Our target was a WxL domain-containing protein from Enterococcus.

Target sequence: MKKLMKVALLGITLLTVPSVTYAATYLSAFSLSLPGANTSVSTGLGQTKETSGANGQILVTVSKQKFDARQTDEQGNSGDWRRQISKGDTAGLPGNSNQLKGDKMKLTISSNWNATTDSKNGSWKSN

Starting binder: DEEDEVERLLEKFAREIQEEAESEEMKQMFKEMFENSMKTIMKESKDEKEMVKEIKELIKAMSNAFNQFVEEQKKNQ

Every structure and outcome here came from a prediction model, and real binding may differ.

## Variant 1

Predicted affinity for the D4->E/F69->M variant stayed about the same, so the start remained our working design. In binder helix 1, the longer glutamate lost D4's salt bridge to target K3. In helix 3, methionine lay against target Y26 and L27 as phenylalanine had, suggesting that this patch did not require an aromatic ring.

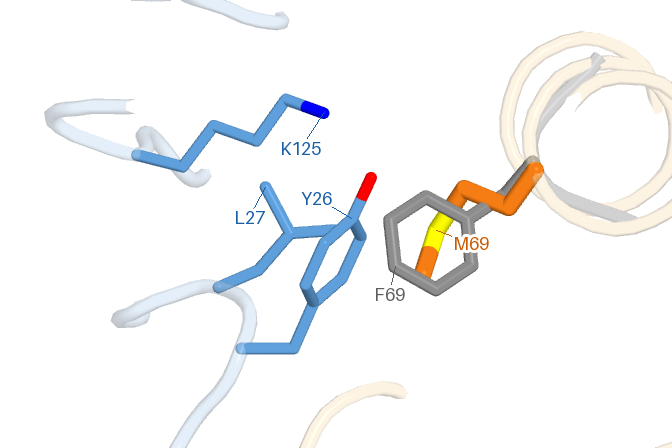
Binder F69->M near target Y26, L27 and K125, with the old side chain gray, the new one orange and target residues blue. Dashes in these pictures mark polar contacts in a single prediction; the description keeps to bonds found in a majority of the models.

## Variant 2

The binder with N36->L was predicted to bind more strongly, and it became the working design. This helix 2 position kept its backbone hydrogen bond to target N121, while its side chain shifted from target S31 to A29. Leucine probably suited that small nonpolar spot on the strand better than a polar amide.

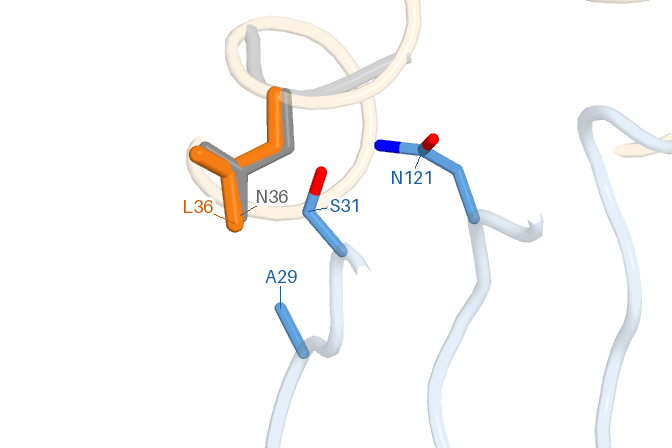
Binder N36->L with target A29, S31 and N121.

## Variant 3

We looked at E3->K/I41->M, and the prediction was reduced binding. In binder helix 1, E3 had rested against target K3 and L4; lysine lost L4 and put a positive charge beside K3. In helix 2, methionine retained isoleucine's contact with target V62. Repulsion was the likelier cause, though neither substitution was tested alone.

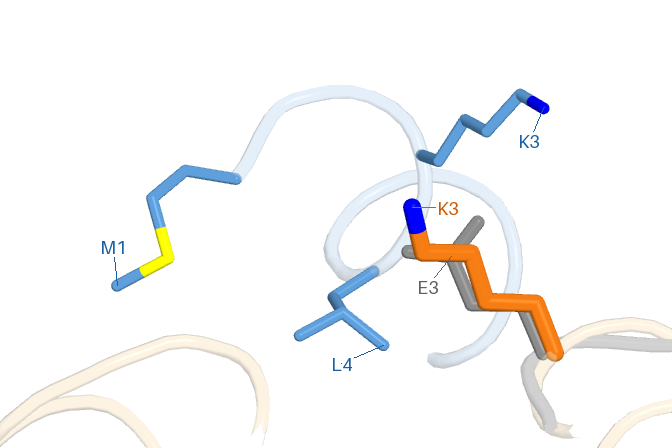
Binder E3->K with target M1, K3 and L4.

## Variant 4

Predicted affinity for E35->K/E54->K fell sharply, and the model could no longer place the binder reliably. Binder E35, in helix 2, had touched target I12, and E54, in helix 3, had formed a salt bridge with target K87. A lysine facing K87 could have repelled it, but either charge reversal might have contributed.

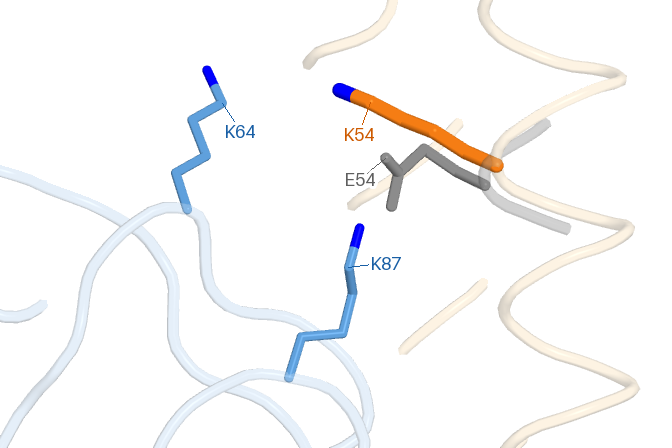
Binder E54->K with target K64 and K87.

## Variant 5

With I17->R/K31->L, the binder was a weaker predicted hit than the working design. Both positions kept their contact with target L15. The helix 1 arginine added a hydrogen bond to the backbone of target L14, and the helix 2 leucine reached target I12, though binder M29 lost target Y26. Placing a charge against a nonpolar patch may have cost more than those additions returned.

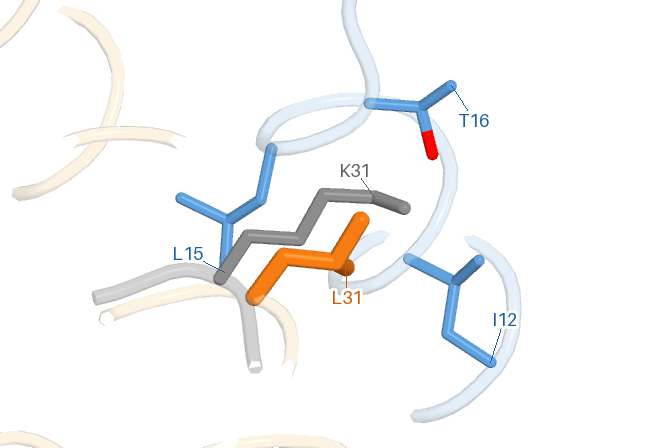
Binder K31->L with target I12, L15 and T16.

## Variant 6

For A14->W/E25->I, the model called binding essentially unchanged. In binder helix 1, alanine had touched target L14; tryptophan also covered G11 and L15 and hydrogen-bonded to the G11 backbone. In helix 2, isoleucine met target Y22 just as glutamate had. The extra contact brought no evident benefit, and we kept neither substitution.

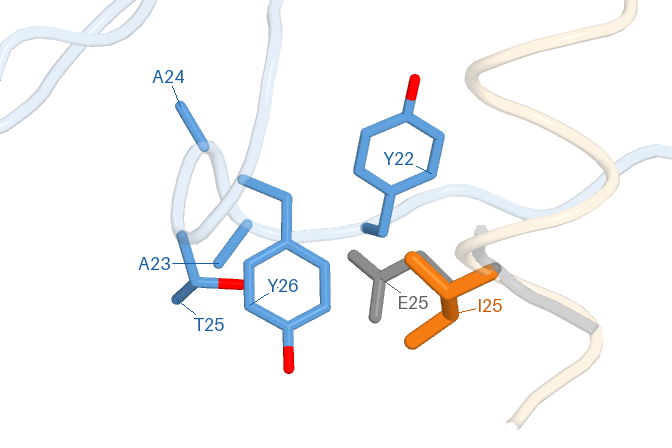
Binder E25->I beside the target stretch from Y22 to Y26.

## Variant 7

Predicted affinity dropped steeply for E57->Q/M62->R, leaving no trustworthy binding arrangement. Both sites lay in binder helix 3, where E57 had paired with target K87 and M62 had grazed target T61. Glutamine removed the negative charge, while arginine brought a bulky positive group to a probably sheltered spot. Either could have done the damage.

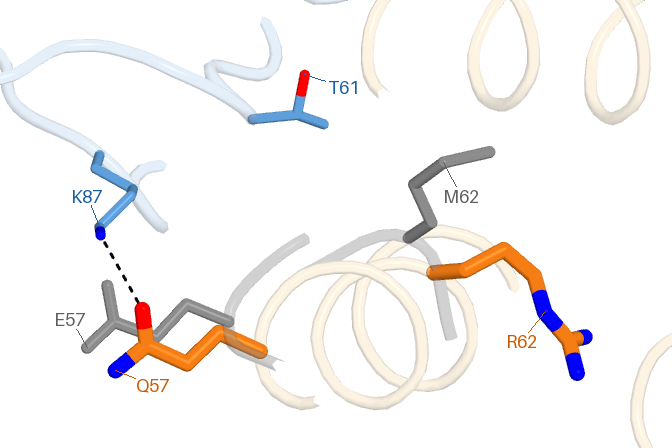
Binder E57->Q/M62->R with target T61 and K87.

## Variant 8

The K27->L binder was comparable to the working design in predicted strength and was set aside. At this helix 2 position, leucine leaned on target V17 as lysine had. Binder M38, M42 and M51 also picked up contacts along the target helix. Perhaps lysine's hydrocarbon stem already supplied what that loop valine needed.

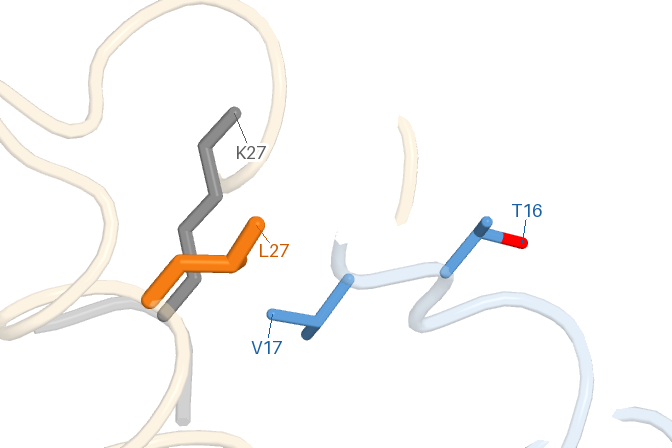
Binder K27->L with target T16 and V17.

## Variant 9

We tried L36->F/L58->V, and the predicted result was weaker binding. In binder helix 2, phenylalanine kept leucine's contacts with target A29 and N121 and added S31. In helix 3, the shorter valine still met target T61. Elsewhere, binder M29 lost target Y26 and binder E54 lost its salt bridge. The two size changes may together have shifted how the helices sat.

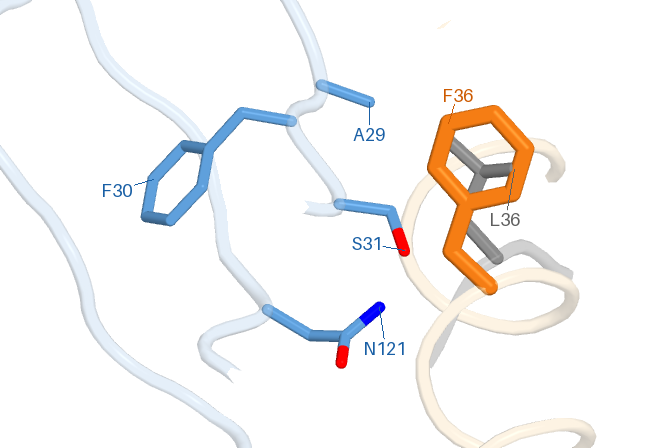
Binder L36->F with target A29, F30, S31 and N121.

## Variant 10

Predicted affinity for the F34->V variant went down. From binder helix 2, phenylalanine had lightly brushed A8, G11 and I12 on the target helix, whereas valine settled against I12 alone. The large ring probably filled space over the small alanine and glycine that valine could not reach, and it may also have supported the binder's core.

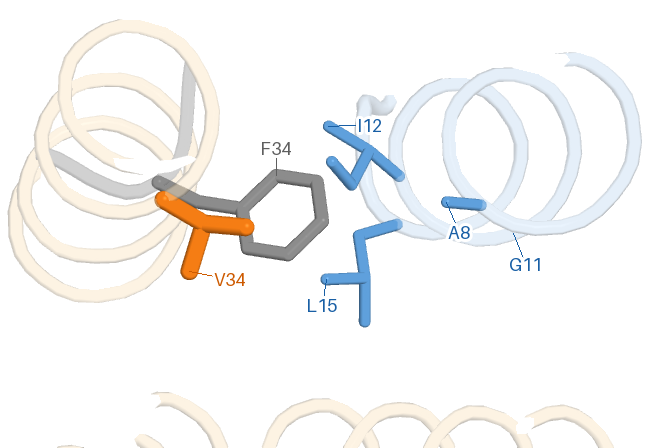
Binder F34->V with target A8, G11, I12 and L15.

## Variant 11

The binder carrying S37->N was a far weaker predicted hit. Serine, in helix 2, had made a hydrogen bond to target T61. Asparagine kept it, added another to target N121 and touched target V62, but nearby binder M33 lost target T61 and G122. I read this as crowding: the larger side chain found new partners but seemed to displace its neighbor.

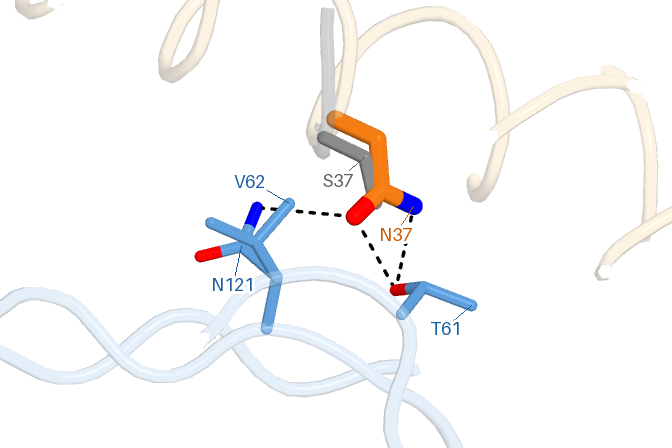
Binder S37->N with target T61, V62 and N121.

## Variant 12

With E25->A, the prediction was no real effect on binding. Alanine gave up the contact that glutamate had made with target Y22 from the start of binder helix 2. Since isoleucine had also been tolerated here, alongside A14->W, this contact probably contributed little. The working design kept its glutamate.

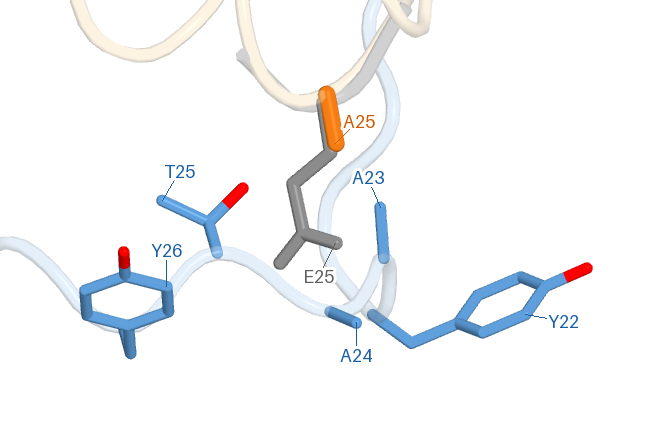
Binder E25->A beside target Y22, A23, A24, T25 and Y26.

## Variant 13

Predicted affinity for E54->D held roughly level, and we stayed with glutamate. The shorter aspartate in binder helix 3 scarcely reached target K87, so the salt bridge disappeared. That bridge therefore looked dispensable, perhaps because binder E57 served the same lysine. Losing it was apparently much milder than the earlier double charge reversal.

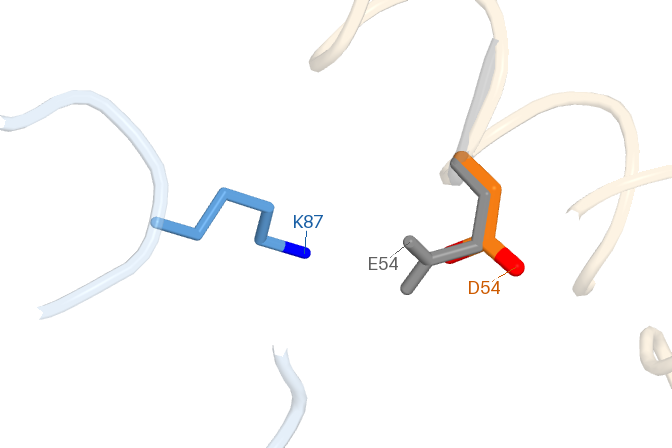
Binder E54->D with target K87.

## Variant 14

The binder with L10->I/Q28->E was predicted to match the working design, and it went no further. In helix 1, isoleucine kept leucine's contact with target V7 but lost target G11. In helix 2, glutamate only skimmed target V17, as glutamine had. These modest changes seemed to leave the fit largely intact.

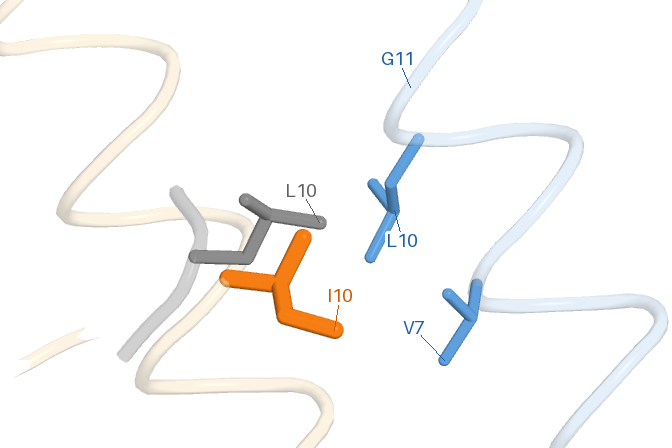
Binder L10->I with target V7, L10 and G11.

## Variant 15

We looked at Q18->E/A65->M, and the model predicted enhanced binding, so both entered the working design. In binder helix 1, glutamate lost Q18's hydrogen bond to the backbone of target L14. In helix 3, alanine had touched only target L59, while methionine spread across L59, V60, T61 and G88. Filling that space on the strands was the plausible gain, although the pairing left it unproven.

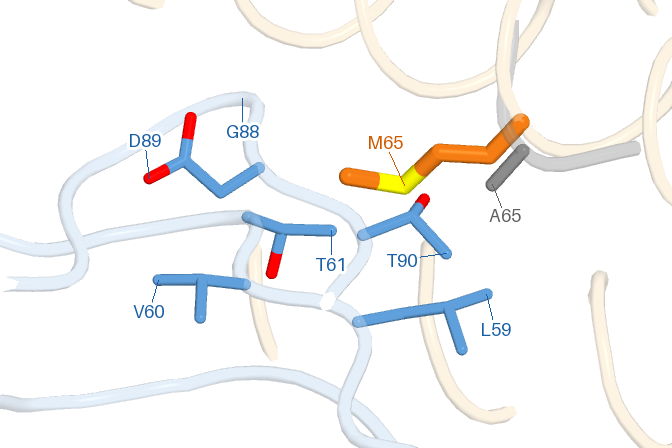
Binder A65->M with target L59, V60, T61, G88, D89 and T90.

## Variant 16

Predicted affinity for S37->D/E72->I fell a long way. In binder helix 2, aspartate kept serine's hydrogen bond to target T61 and reached N121 and V62, while binder I41 lost V62. In helix 3, isoleucine dropped glutamate's faint contact with target Q57. The resemblance to S37->N suggested crowding at position 37 again, possibly worsened by burying a charge.

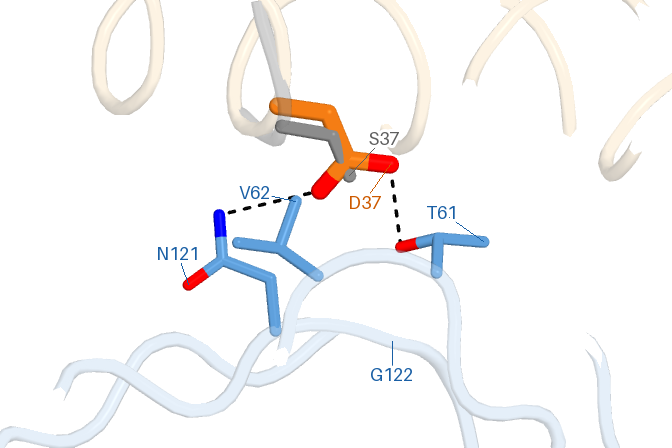
Binder S37->D with target T61, V62, N121 and G122.

## Variant 17

The F13->W/F30->L binder was expected to bind much more weakly than the working design. F13, in helix 1, had rested on target L15, and F30, in helix 2, had brushed target L27 and L59. Neither replacement held a stable contact, and binder M62 and M65 both lost target T61. These phenylalanines may have helped brace the helices against the target.

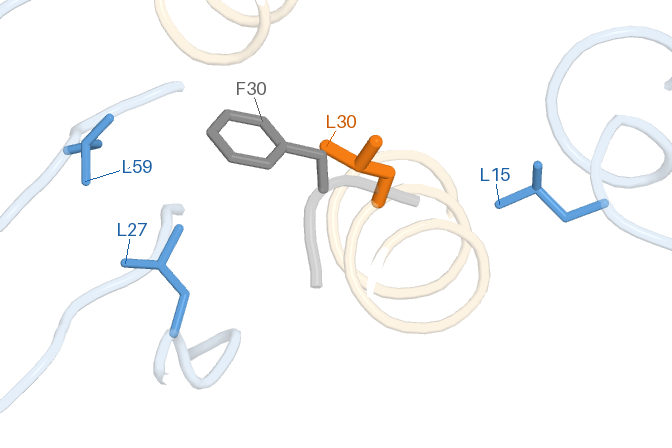
Binder F30->L with target L15, L27 and L59.

## Variant 18

For A61->I/F69->Q, the predicted call was stronger binding, and we carried both helix 3 substitutions forward. Alanine had hardly reached target G88; isoleucine nestled against target T61, K87 and G88. Glutamine kept phenylalanine's contact with target L27 and formed hydrogen bonds to target Y26 and Q57. Better filling and better polar pairing could both have helped, even though binder M65 lost target T61.

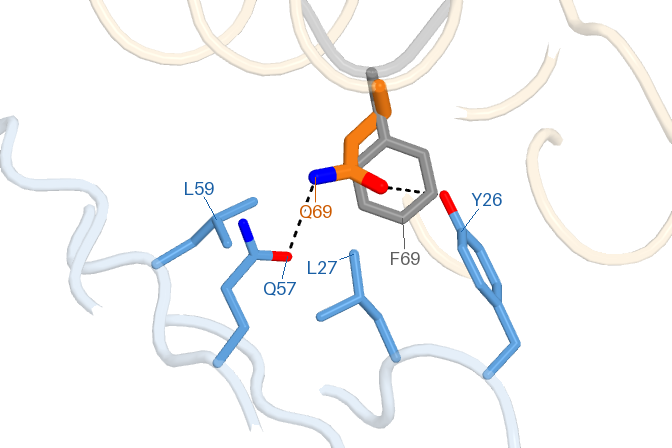
Binder F69->Q with target Y26, L27, Q57 and L59.

## Variant 19

Predicted affinity for E20->A/K39->E stayed about the same, and neither was kept. Binder position 20, in helix 1, had no lasting target contact before or after. In helix 2, glutamate lost lysine's glancing contact with target I12. Both sites were probably too peripheral to matter much.

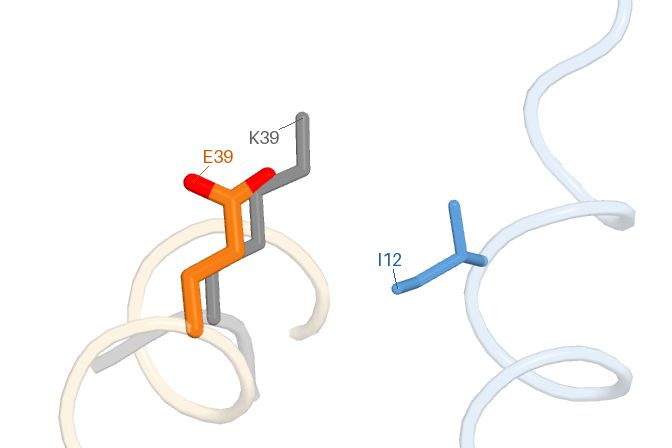
Binder K39->E with target I12.

## What the predictions favored

The best design was variant 18, which combined N36->L, Q18->E/A65->M and A61->I/F69->Q. It was predicted to bind far better than the start, with a confidently modelled interface.

Final binder: DEEDEVERLLEKFAREIEEEAESEEMKQMFKEMFELSMKTIMKESKDEKEMVKEIKELIKIMSNMFNQQVEEQKKNQ

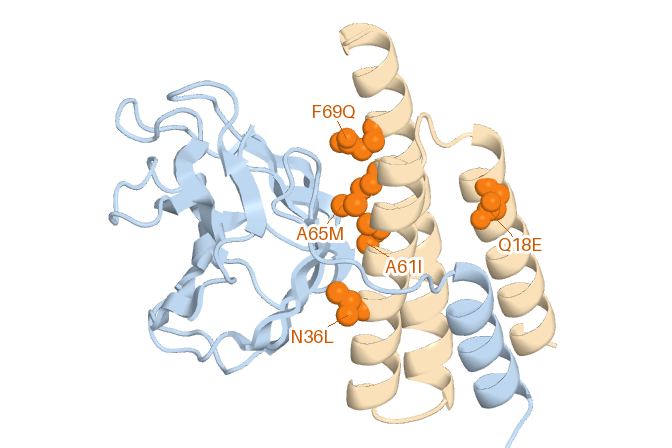
The whole final complex, with the target pale blue, the binder pale orange and the side chains that differ from the start as orange spheres.

So what did this target want? On its strands, the predictions favored well-fitted nonpolar side chains: binder L36 against target A29, and binder I61 and M65 over the region around target L59, T61 and G88. Next to them, binder Q69 offered hydrogen bonds to target Y26 and Q57. Of these, only leucine's benefit was shown in isolation. Along the target helix, the predictions favored keeping the large ring of binder F34. Binder F13 and F30 were worth keeping too, on the evidence of one joint substitution.

Binder position 37 was best left as a small serine, hydrogen-bonded to target T61. Acidic residues were the safer choice facing the target's lysines, at binder position 3 for K3 and at 54 and 57 for K87, although not every salt bridge was needed. Binder positions 20, 25, 27 and 39 looked permissive.

The predictions argued against enlarging position 37 and, less directly, against placing positive charges near those lysines or at the nonpolar binder positions 17 and 62. Extra contacts were a poor guide by themselves, especially when they came at a neighbor's expense.